# Fitting a nanobody to a winged helix DNA-binding protein

How can one binder cover a surface that mixes charged side chains, greasy patches and bare backbone? This largely helical site on a winged helix DNA-binding protein from a Chloroflexota bacterium poses that problem. Burying nonpolar surface is generally favorable, but polar groups need new partners when they lose contact with water.

Target sequence: MPPTAFWNWVMIRHIQNAMWKVTDRVAGQWGLSASQYITLFMICSARQPVKQADLVPWLFQEQNTVSGLVTRMEDKGLIRRERSRADRRQVIIQPTEIGRELAQQAYESIRDISVDFLSSISSEEHAQLKEILSKLRAKALRYLDIAPEAIDALVWKDRE

Starting nanobody: QVQLQESGGGLVQPGGSLRLSCAASGDGFENYIMGWYRQAPGHQRELVAVKFVDGTATYTESVKGRFTISRDNARKMVYLQMNSLKPEDTAVYYCNADRITRAGGRSIELDYWGQGTQVTVSS

Computed backbone of the complex, before any changes:
């Protein structure tokens, strides 16, 4: 493996870990863990009702872990769960009024930090990075047998 | 580690007012996000109001302008002033203390509840 390729792989892990910790600290000011924030943000951003099962590939977590997370968020009054009328095996998740408001407040704080962080590189560098990351993500998803549609349909639309 | 006791519920006519109190005991009250939840018979418990450590507050839409959450860190008290009460406000109201902290490199959520106080709004 080329030395630069190994360095890039290590850096991807470091950046993710660091920015996750930053997200956790900022979301905590609003009573949200990073996982709770990201999940709540996705539920609020979705163009159609979110099924609990959709969170499994999106969060890269096991079904039991997702179930525990969703149960905790419901206990906190951030979301509500219902069985689908069309398919009672499916659990539909919707945000509460307060959940939506907390998601917006946390999003504004995290967006400000993310914009500052991402301003470190140029628009041209962002375009190149998008191409590179798309290749690596596609391969990682293949190792997990996750169809990109399972993730992209929920969140990868432009926000504002 | 935190114990919570609600009081101040009761029967009131529509348009009336009540003030709920939540007495906290235990360590670190000032570090908790304090909330009021309510649960009507046959309904899921809902978050009504939240008071953050920095003093900001958030409310569910149906109570905005009518309810006010406040806290007194010196007395370890949280209050919910409820004005212009409506029959749909009838519920058991619960005080909650919540805090996310870190131990061993991971987030841990500490969560404590009172036993509830009944609020009934009827003619």
């Amino acid at each position: 493996m080329p030395p630069t390729a190994f360095w890039n792989w290590v850096m991807i892990r470091h950046i993710q870990n660091a920015m996750w910790k930053v997200t956790d600290r900022v979301a905590g000011q609003w009573g949200l863990s990073a996982s709770q924030y990201i999940t709540l943000f996705m539920i609020c951003s979705a163009r159609q009702p979110v099924k609990q099962a959709d969170l499994v590939p999106w969060l890269f977590q096991e079904q039991n872990t997702v179930s525990g997370l969703v149960t905790r968020m419901e206990d906190k009054g951030l979301i509500r769960r219902e069985r689908s009328r069309a398919d009672r095996r499916q659990v539909i998740i919707q945000p509460t009024e307060i959940g939506r408001e907390l998601a917006q407040q946390a999003y504004e704080s995290i967006r400000d930090i993310s914009v500052d962080f991402l301003s470190s590189i140029s628009s041209e560098e962002h375009a190149q990075l998008k191409e590179i990351l798309s290749k690596l993500r596609a391969k990682a998803l293949r190792y997990l047998d996750i169809a990109p549609e399972a993730i992209d349909a929920l969140v990868w639309k432009d926000r504002e | 580690q935190v114990q919570l006791q609600e009081s101040g519920g009761g029967l009131v006519q529509p348009g009336g007012s009540l003030r709920l109190s939540c007495a906290a005991s235990g360590d670190g009250f000032e570090n908790y996000i304090m909330g009021w939840y309510r649960q009507a018979p046959g309904h899921q418990r809902e978050l009504v109001a939240v008071k953050f450590v920095d003093g900001t507050a958030t409310y569910t839409e149906s109570v905005k302008g009518r309810f006010t959450i406040s806290r007194d860190n010196a007395r370890k008290m949280v209050y919910l002033q409820m004005n212009s009460l409506k029959p749909e406000d009838t519920a058991v109201y619960y005080c909650n203390a919540d805090r996310i902290t870190r131990a061993g490199g991971r987030s841990i959520e500490l969560d404590y509840w009172g036993q509830g106080t009944q609020v009934t709004v009827s003619s």

All structures and binding outcomes here are computed estimates, not measurements. Numbering runs sequentially along each chain, without an antibody scheme. Every replacement is in the binder, whose variable loops are CDR1, CDR2 and CDR3. Each mutant is made from, and compared with, the best design so far.

## Phenylalanine 52 to glutamate, threonine 58 to tyrosine

What happens when CDR2 takes on a charge and a new ring?

Prediction: A large loss. Originally, Phe52 lies against target Trp30 and Leu102, and Thr58 against target Ile98 and Glu101. The mutant cannot be placed reliably. Charge beside a greasy patch could be costly, as could tyrosine's bulk.

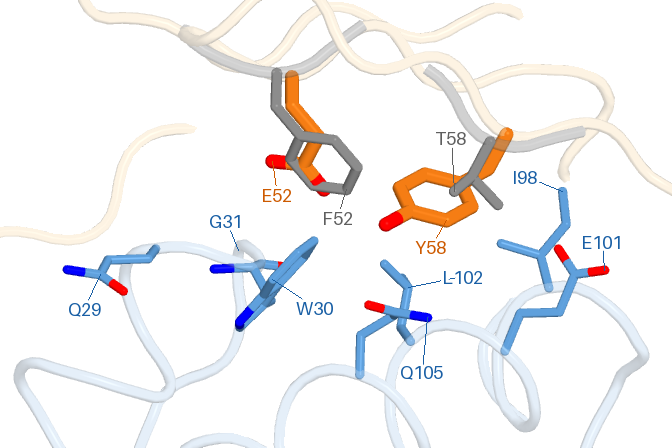
Glu52 and Tyr58 near target Trp30 and Ile98, with old side chains gray, new ones orange and target residues blue. Here and below, any dashes link polar atoms that lie close in one sampled model; the text counts only contacts that most of the models share.

## Phenylalanine 52 to leucine, aspartate 98 to glutamate

Is preserving chemical character enough?

Prediction: Binding is much weaker. Besides Phe52's packing, this alters Asp98 in CDR3, which forms salt bridges with target Arg72 and Lys76. Shape and reach may matter, though no dependable structure emerges.

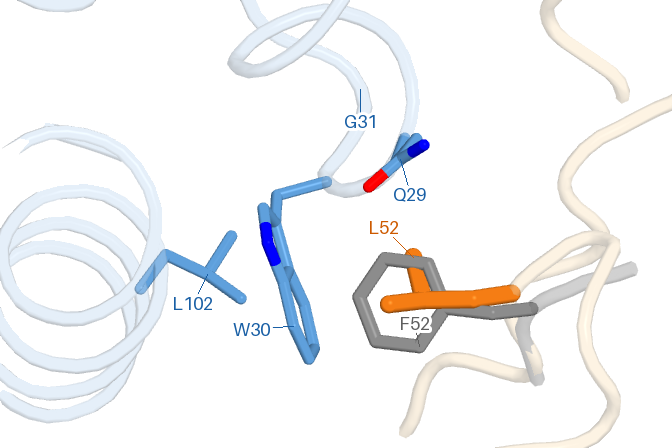
Leu52, overlaid on the earlier pose, near target Trp30 and Leu102.

## Phenylalanine 52 to leucine, serine 107 to tyrosine, aspartate 111 to threonine

How does that leucine fare with different CDR3 replacements?

Prediction: Far inferior by the score. Ser107 originally hydrogen-bonds to target Asp24, and Asp111 pairs with target Arg72. Threonine cannot form that salt bridge, but the mutant's contacts are uncertain.

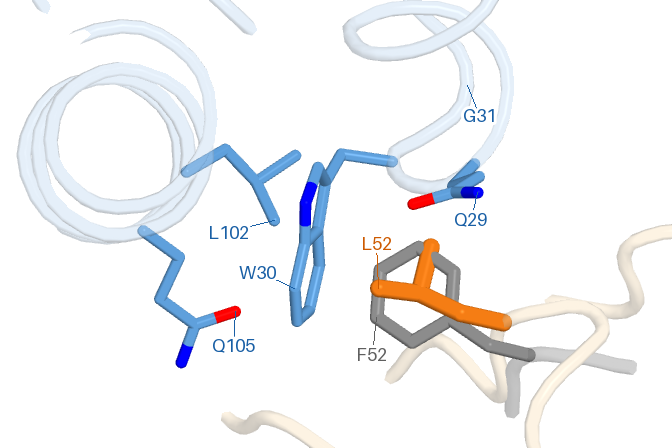
Leu52, superimposed on the earlier pose, near target Trp30, Leu102 and Gln105.

## Serine 107 to asparagine, glutamate 109 to alanine, aspartate 111 to glycine

What if CDR3 carries less negative charge?

Prediction: The mutant binds far worse, with no trustworthy placement. In the starting design, Glu109 hydrogen-bonds to target Gln36 and forms salt bridges with target Arg72 and Lys76. Removing it along with Asp111 probably leaves that positive patch short of partners.

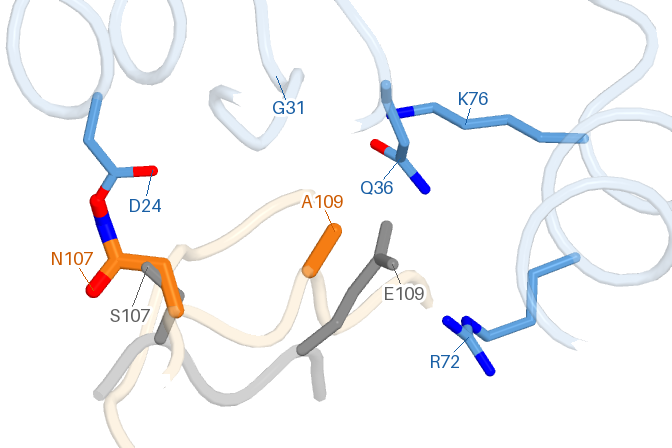
Ala109 and Asn107 near target Asp24, Arg72 and Lys76.

## Threonine 58 to serine, isoleucine 100 to proline

Do smaller side chains suit these loop positions?

Prediction: A large loss. Ile100 in CDR3 originally covers the target loop at Gly31, Leu32 and Ser33. Proline restricts the backbone, while serine removes a methyl group near target Ile98. Either could loosen the packing, but the pose is unresolved.

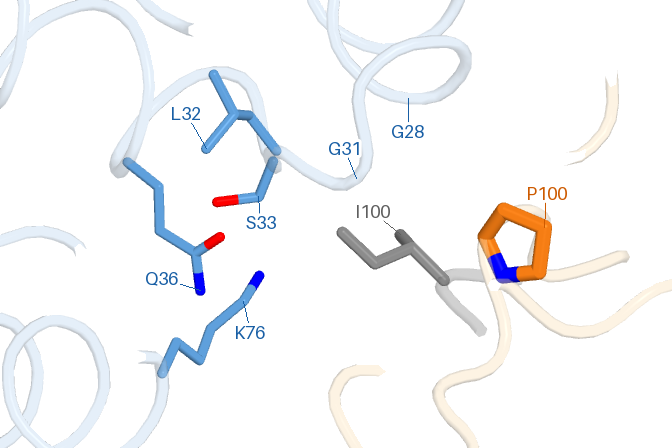
Pro100, overlaid on the earlier pose, near target Gly31, Leu32 and Ser33.

## Isoleucine 100 to leucine, serine 107 to leucine

What do two leucines do in CDR3?

Prediction: Binding is much weaker, and its geometry unclear. Leucine branches differently from Ile100 and cannot reproduce Ser107's side-chain hydrogen bonding near target Asp24, so both replacements may contribute.

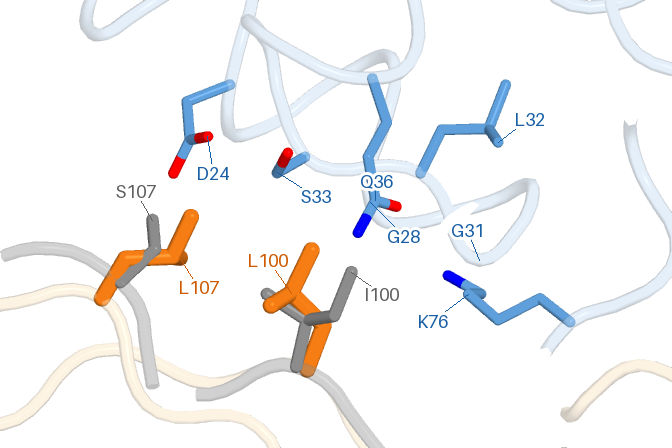
Leu100 and Leu107, superimposed on the earlier pose, near target Gly31 and Asp24.

## Isoleucine 33 to valine, threonine 56 to serine, arginine 102 to tyrosine

What follows from one replacement in each CDR?

Prediction: Far inferior by the score. Ile33 and Thr56 only graze the target around Trp30, and Arg102 brushes target Lys21 and Asp24. These faint contacts do not explain the loss, and the mutant has no reliable pose.

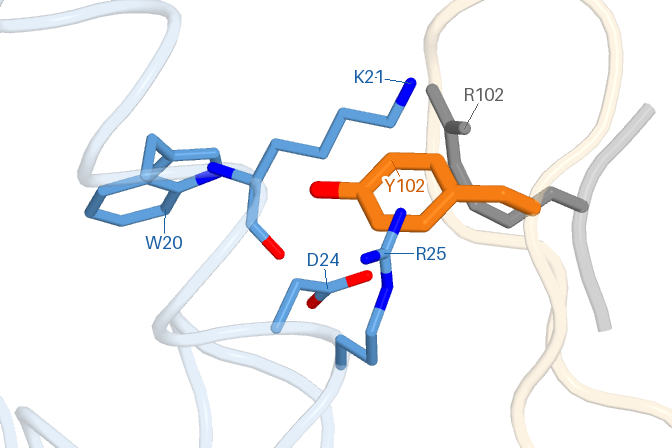
Tyr102 near target Lys21 and Asp24.

## Aspartate 98 to leucine, arginine 102 to serine

What if CDR3 gives up two opposite charges?

Prediction: The mutant binds much more tightly. Leu98 trades the salt bridges with target Arg72 and Lys76 for packing against target Gly31. Binder Ile100 gains contact with target Gly28 and leaves Ser33, while Ser102 only skims target Asp24.

Glycine exposes backbone that a nonpolar side chain can cover, and binder Glu109 and Asp111 still serve the positive patch. That may explain the gain, although neither replacement is tested alone. Both carry forward.

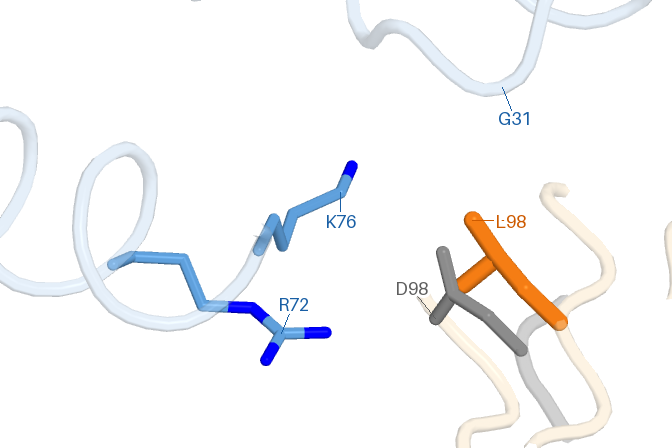
Leu98 near target Gly31, Arg72 and Lys76.

## Leucine 98 to tyrosine, glutamate 109 to asparagine

Do neutral polar groups suit these CDR3 positions?

Prediction: A large loss, without a settled pose. Tyrosine may fit target Gly31 less well than leucine, and asparagine cannot keep Glu109's salt bridges with target Arg72 and Lys76.

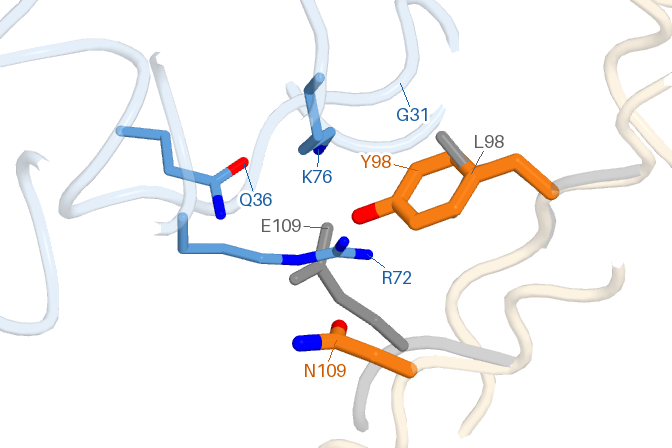
Tyr98 and Asn109, overlaid on the earlier pose, near target Gly31, Arg72 and Lys76.

## Valine 50 to histidine, serine 107 to tyrosine

How do rings fare in place of small side chains?

Prediction: The mutant binds far worse. Val50 in CDR2 lightly touches target Ile98, and Ser107 hydrogen-bonds to target Asp24. Crowding is plausible at either position, but no reliable structure confirms it.

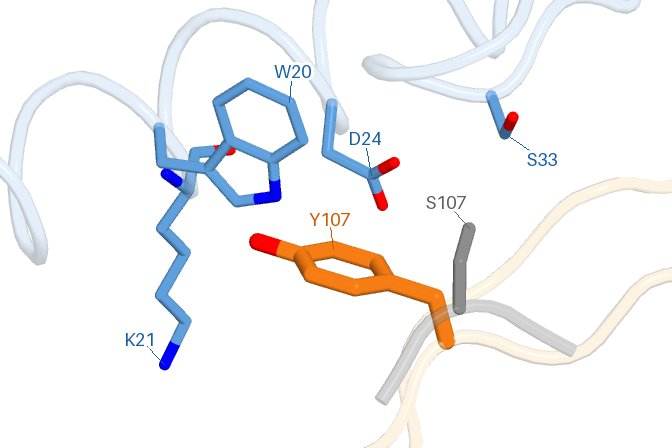
Tyr107, superimposed on the earlier pose, near target Lys21 and Asp24.

## Serine 102 to tyrosine, aspartate 111 to asparagine

What do a ring and an amide bring to CDR3?

Prediction: Much weaker binding. The nanobody sits differently, with Tyr102 against target Glu74 and Arg81, whereas Ser102 lies near target Asp24. Asn111 has no stable partner, so losing the salt bridge to target Arg72 may help dislodge the binder.

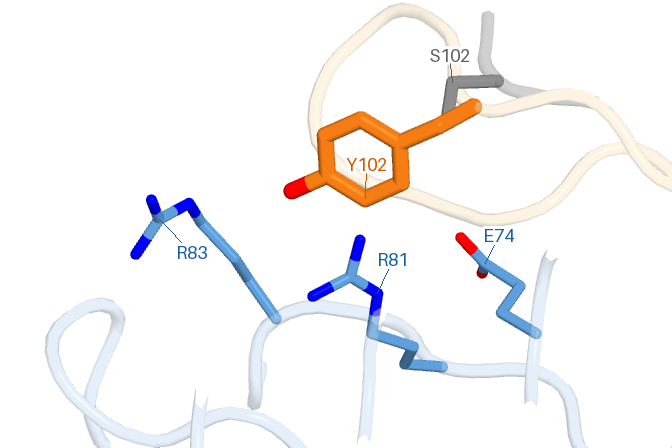
Tyr102 near target Glu74 and Arg81, with the old binder overlaid on the new pose.

## Isoleucine 33 to valine, phenylalanine 52 to asparagine, serine 107 to threonine

What if two subtle replacements accompany a ring-to-amide swap?

Prediction: A gain. Val33 in CDR1 packs against target Trp30 and Gly31, which isoleucine only grazes. Asn52 keeps contact with target Trp30, gives up Leu102 and hydrogen-bonds to Gln105. Thr107 retains the hydrogen bond to target Asp24 and adds packing there.

Together, these contacts seem to outweigh two lost framework hydrogen bonds, from binder Gln44 to target Glu74 and from binder Glu61's backbone to target Glu97. All three replacements join the best design so far.

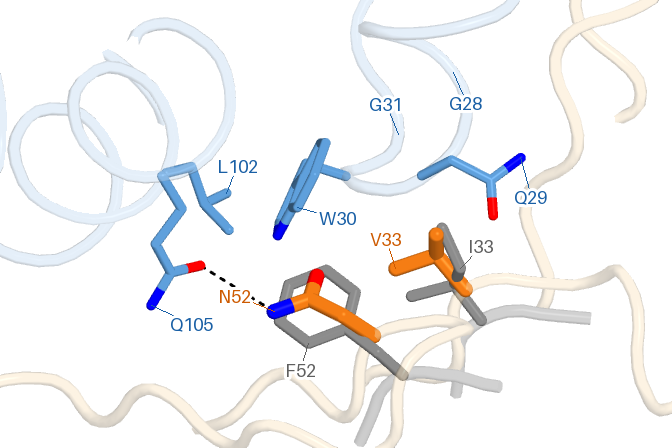
Asn52 and Val33 near target Trp30, Gly31 and Gln105.

## Threonine 58 to histidine, tyrosine 59 to threonine, leucine 98 to phenylalanine

What comes of redistributing aromatic rings?

Prediction: Far inferior by the score. The new rings might disturb Thr58's fit against target Ile98 and Glu101, or Leu98's against target Gly31. Binder Tyr59 has little contact to lose, and the mutant's placement is uncertain.

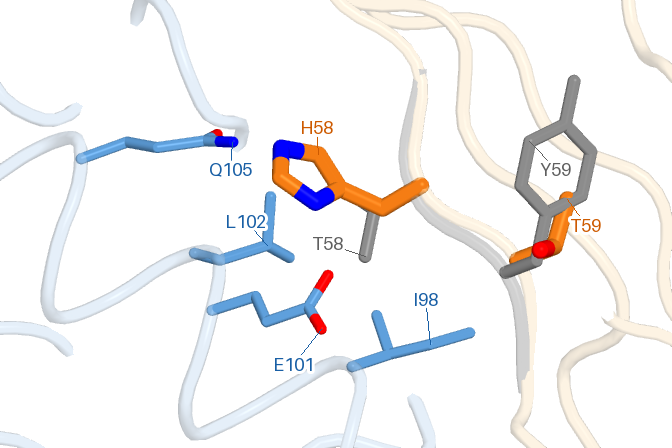
His58 and Thr59, overlaid on the earlier pose, near target Ile98 and Glu101.

## Valine 33 to alanine, valine 50 to alanine, aspartate 111 to glycine

How does the binder respond to trimming in every CDR?

Prediction: A large loss, with no convincing pose. The alanines probably reduce coverage of target Trp30, Gly31 and Ile98, and glycine removes a charge that pairs with target Arg72.

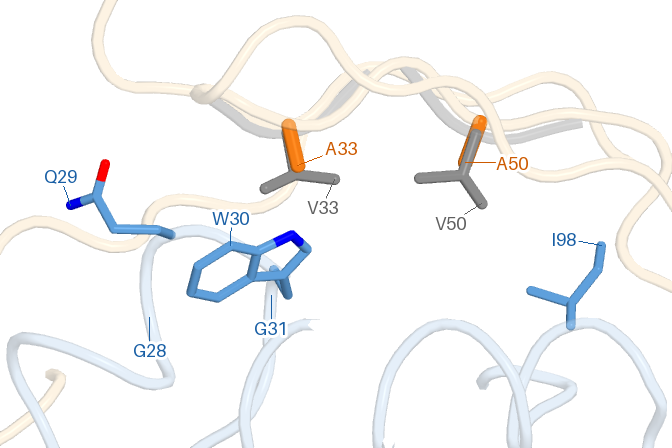
Ala33 and Ala50, superimposed on the earlier pose, near target Trp30 and Ile98.

## Asparagine 52 to glycine, glutamate 109 to aspartate, aspartate 111 to tryptophan

What if two side chains shrink while another grows?

Prediction: Binding is far weaker. Glycine lacks the amide that meets target Gln105, aspartate has less reach toward target Arg72 and Lys76, and tryptophan substitutes bulk for charge. Without a dependable structure, these remain possible causes.

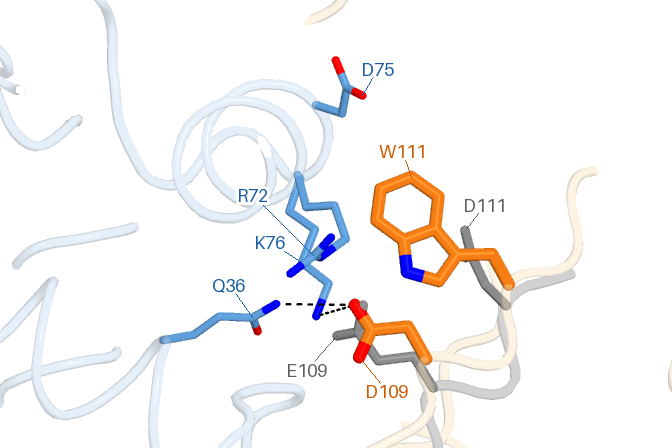
Asp109 and Trp111 near target Gln36, Arg72 and Lys76.

## Tyrosine 59 to serine, leucine 98 to tyrosine

How does Tyr98 fare with binder Glu109 still present?

Prediction: The mutant binds far worse. Ser59, like the tyrosine before it, hardly meets the target. Tyr98 still covers target Gly31 and adds a hydrogen bond to target Lys76, but Glu109 loses its salt bridge to that lysine, and Ile100 shifts from target Gly31 to Ser33. The new bond may cost more than it supplies.

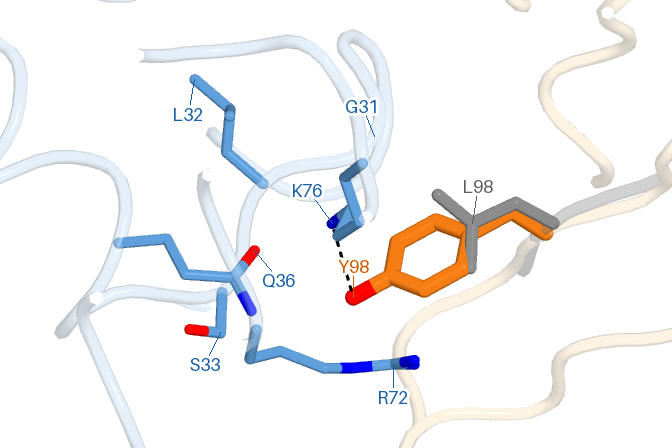
Tyr98 near target Gly31, Ser33 and Lys76.

## Aspartate 54 to asparagine, tyrosine 59 to aspartate, isoleucine 100 to threonine

What if a CDR2 charge moves and CDR3 gains a hydroxyl?

Prediction: A large loss. Binder positions 54 and 59 remain peripheral. Thr100 hydrogen-bonds to target Gly31's backbone and touches Ser33, replacing isoleucine's packing across target Gly28, Gly31 and Leu32. Binder Lys64 also loses its salt bridge to target Glu97. The added hydrogen bond apparently cannot compensate.

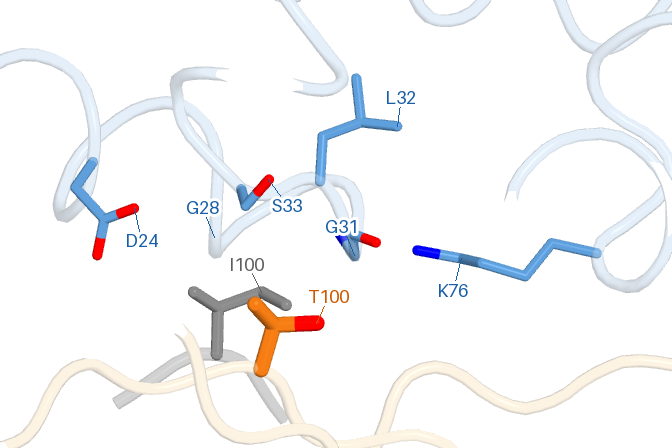
Thr100 near target Gly28, Gly31 and Ser33.

## What this target wants

The best design overall carries Val33, Asn52, Leu98, Ser102 and Thr107. It is predicted to bind much more tightly than the start, with moderate confidence in the modelled interface.

Final sequence: QVQLQESGGGLVQPGGSLRLSCAASGDGFENYVMGWYRQAPGHQRELVAVKNVDGTATYTESVKGRFTISRDNARKMVYLQMNSLKPEDTAVYYCNALRITSAGGRTIELDYWGQGTQVTVSS

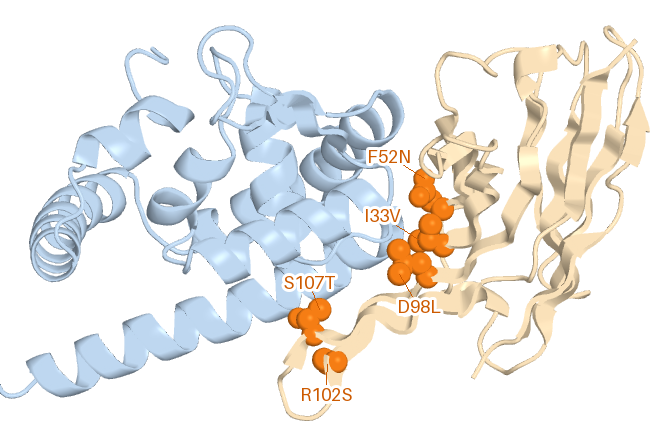
The final complex, with the target pale blue, the binder pale orange and replaced side chains as orange spheres.

The predictions favor aliphatic side chains at binder positions 33, 98 and 100, covering the target from Gly28 to Leu32. They also favor keeping acidic Glu109 and Asp111 opposite the target's Arg72 and Lys76 patch. Compact polar residues that both pack and hydrogen-bond complete the fit: Asn52 at target Trp30 and Gln105, and Thr107 at target Asp24.

In support, binder Leu47, Thr58 and Thr60 surround target Ile98, framework Tyr37 hydrogen-bonds to target Lys76's backbone, and framework Lys64 pairs with target Glu97 and Glu101.

The predictions disfavor aromatic rings at binder positions 58, 98, 102 and 107, replacing Ile100, and removing the charges at 109 and 111. Because every mutant combines replacements, these preferences for single positions remain inferences.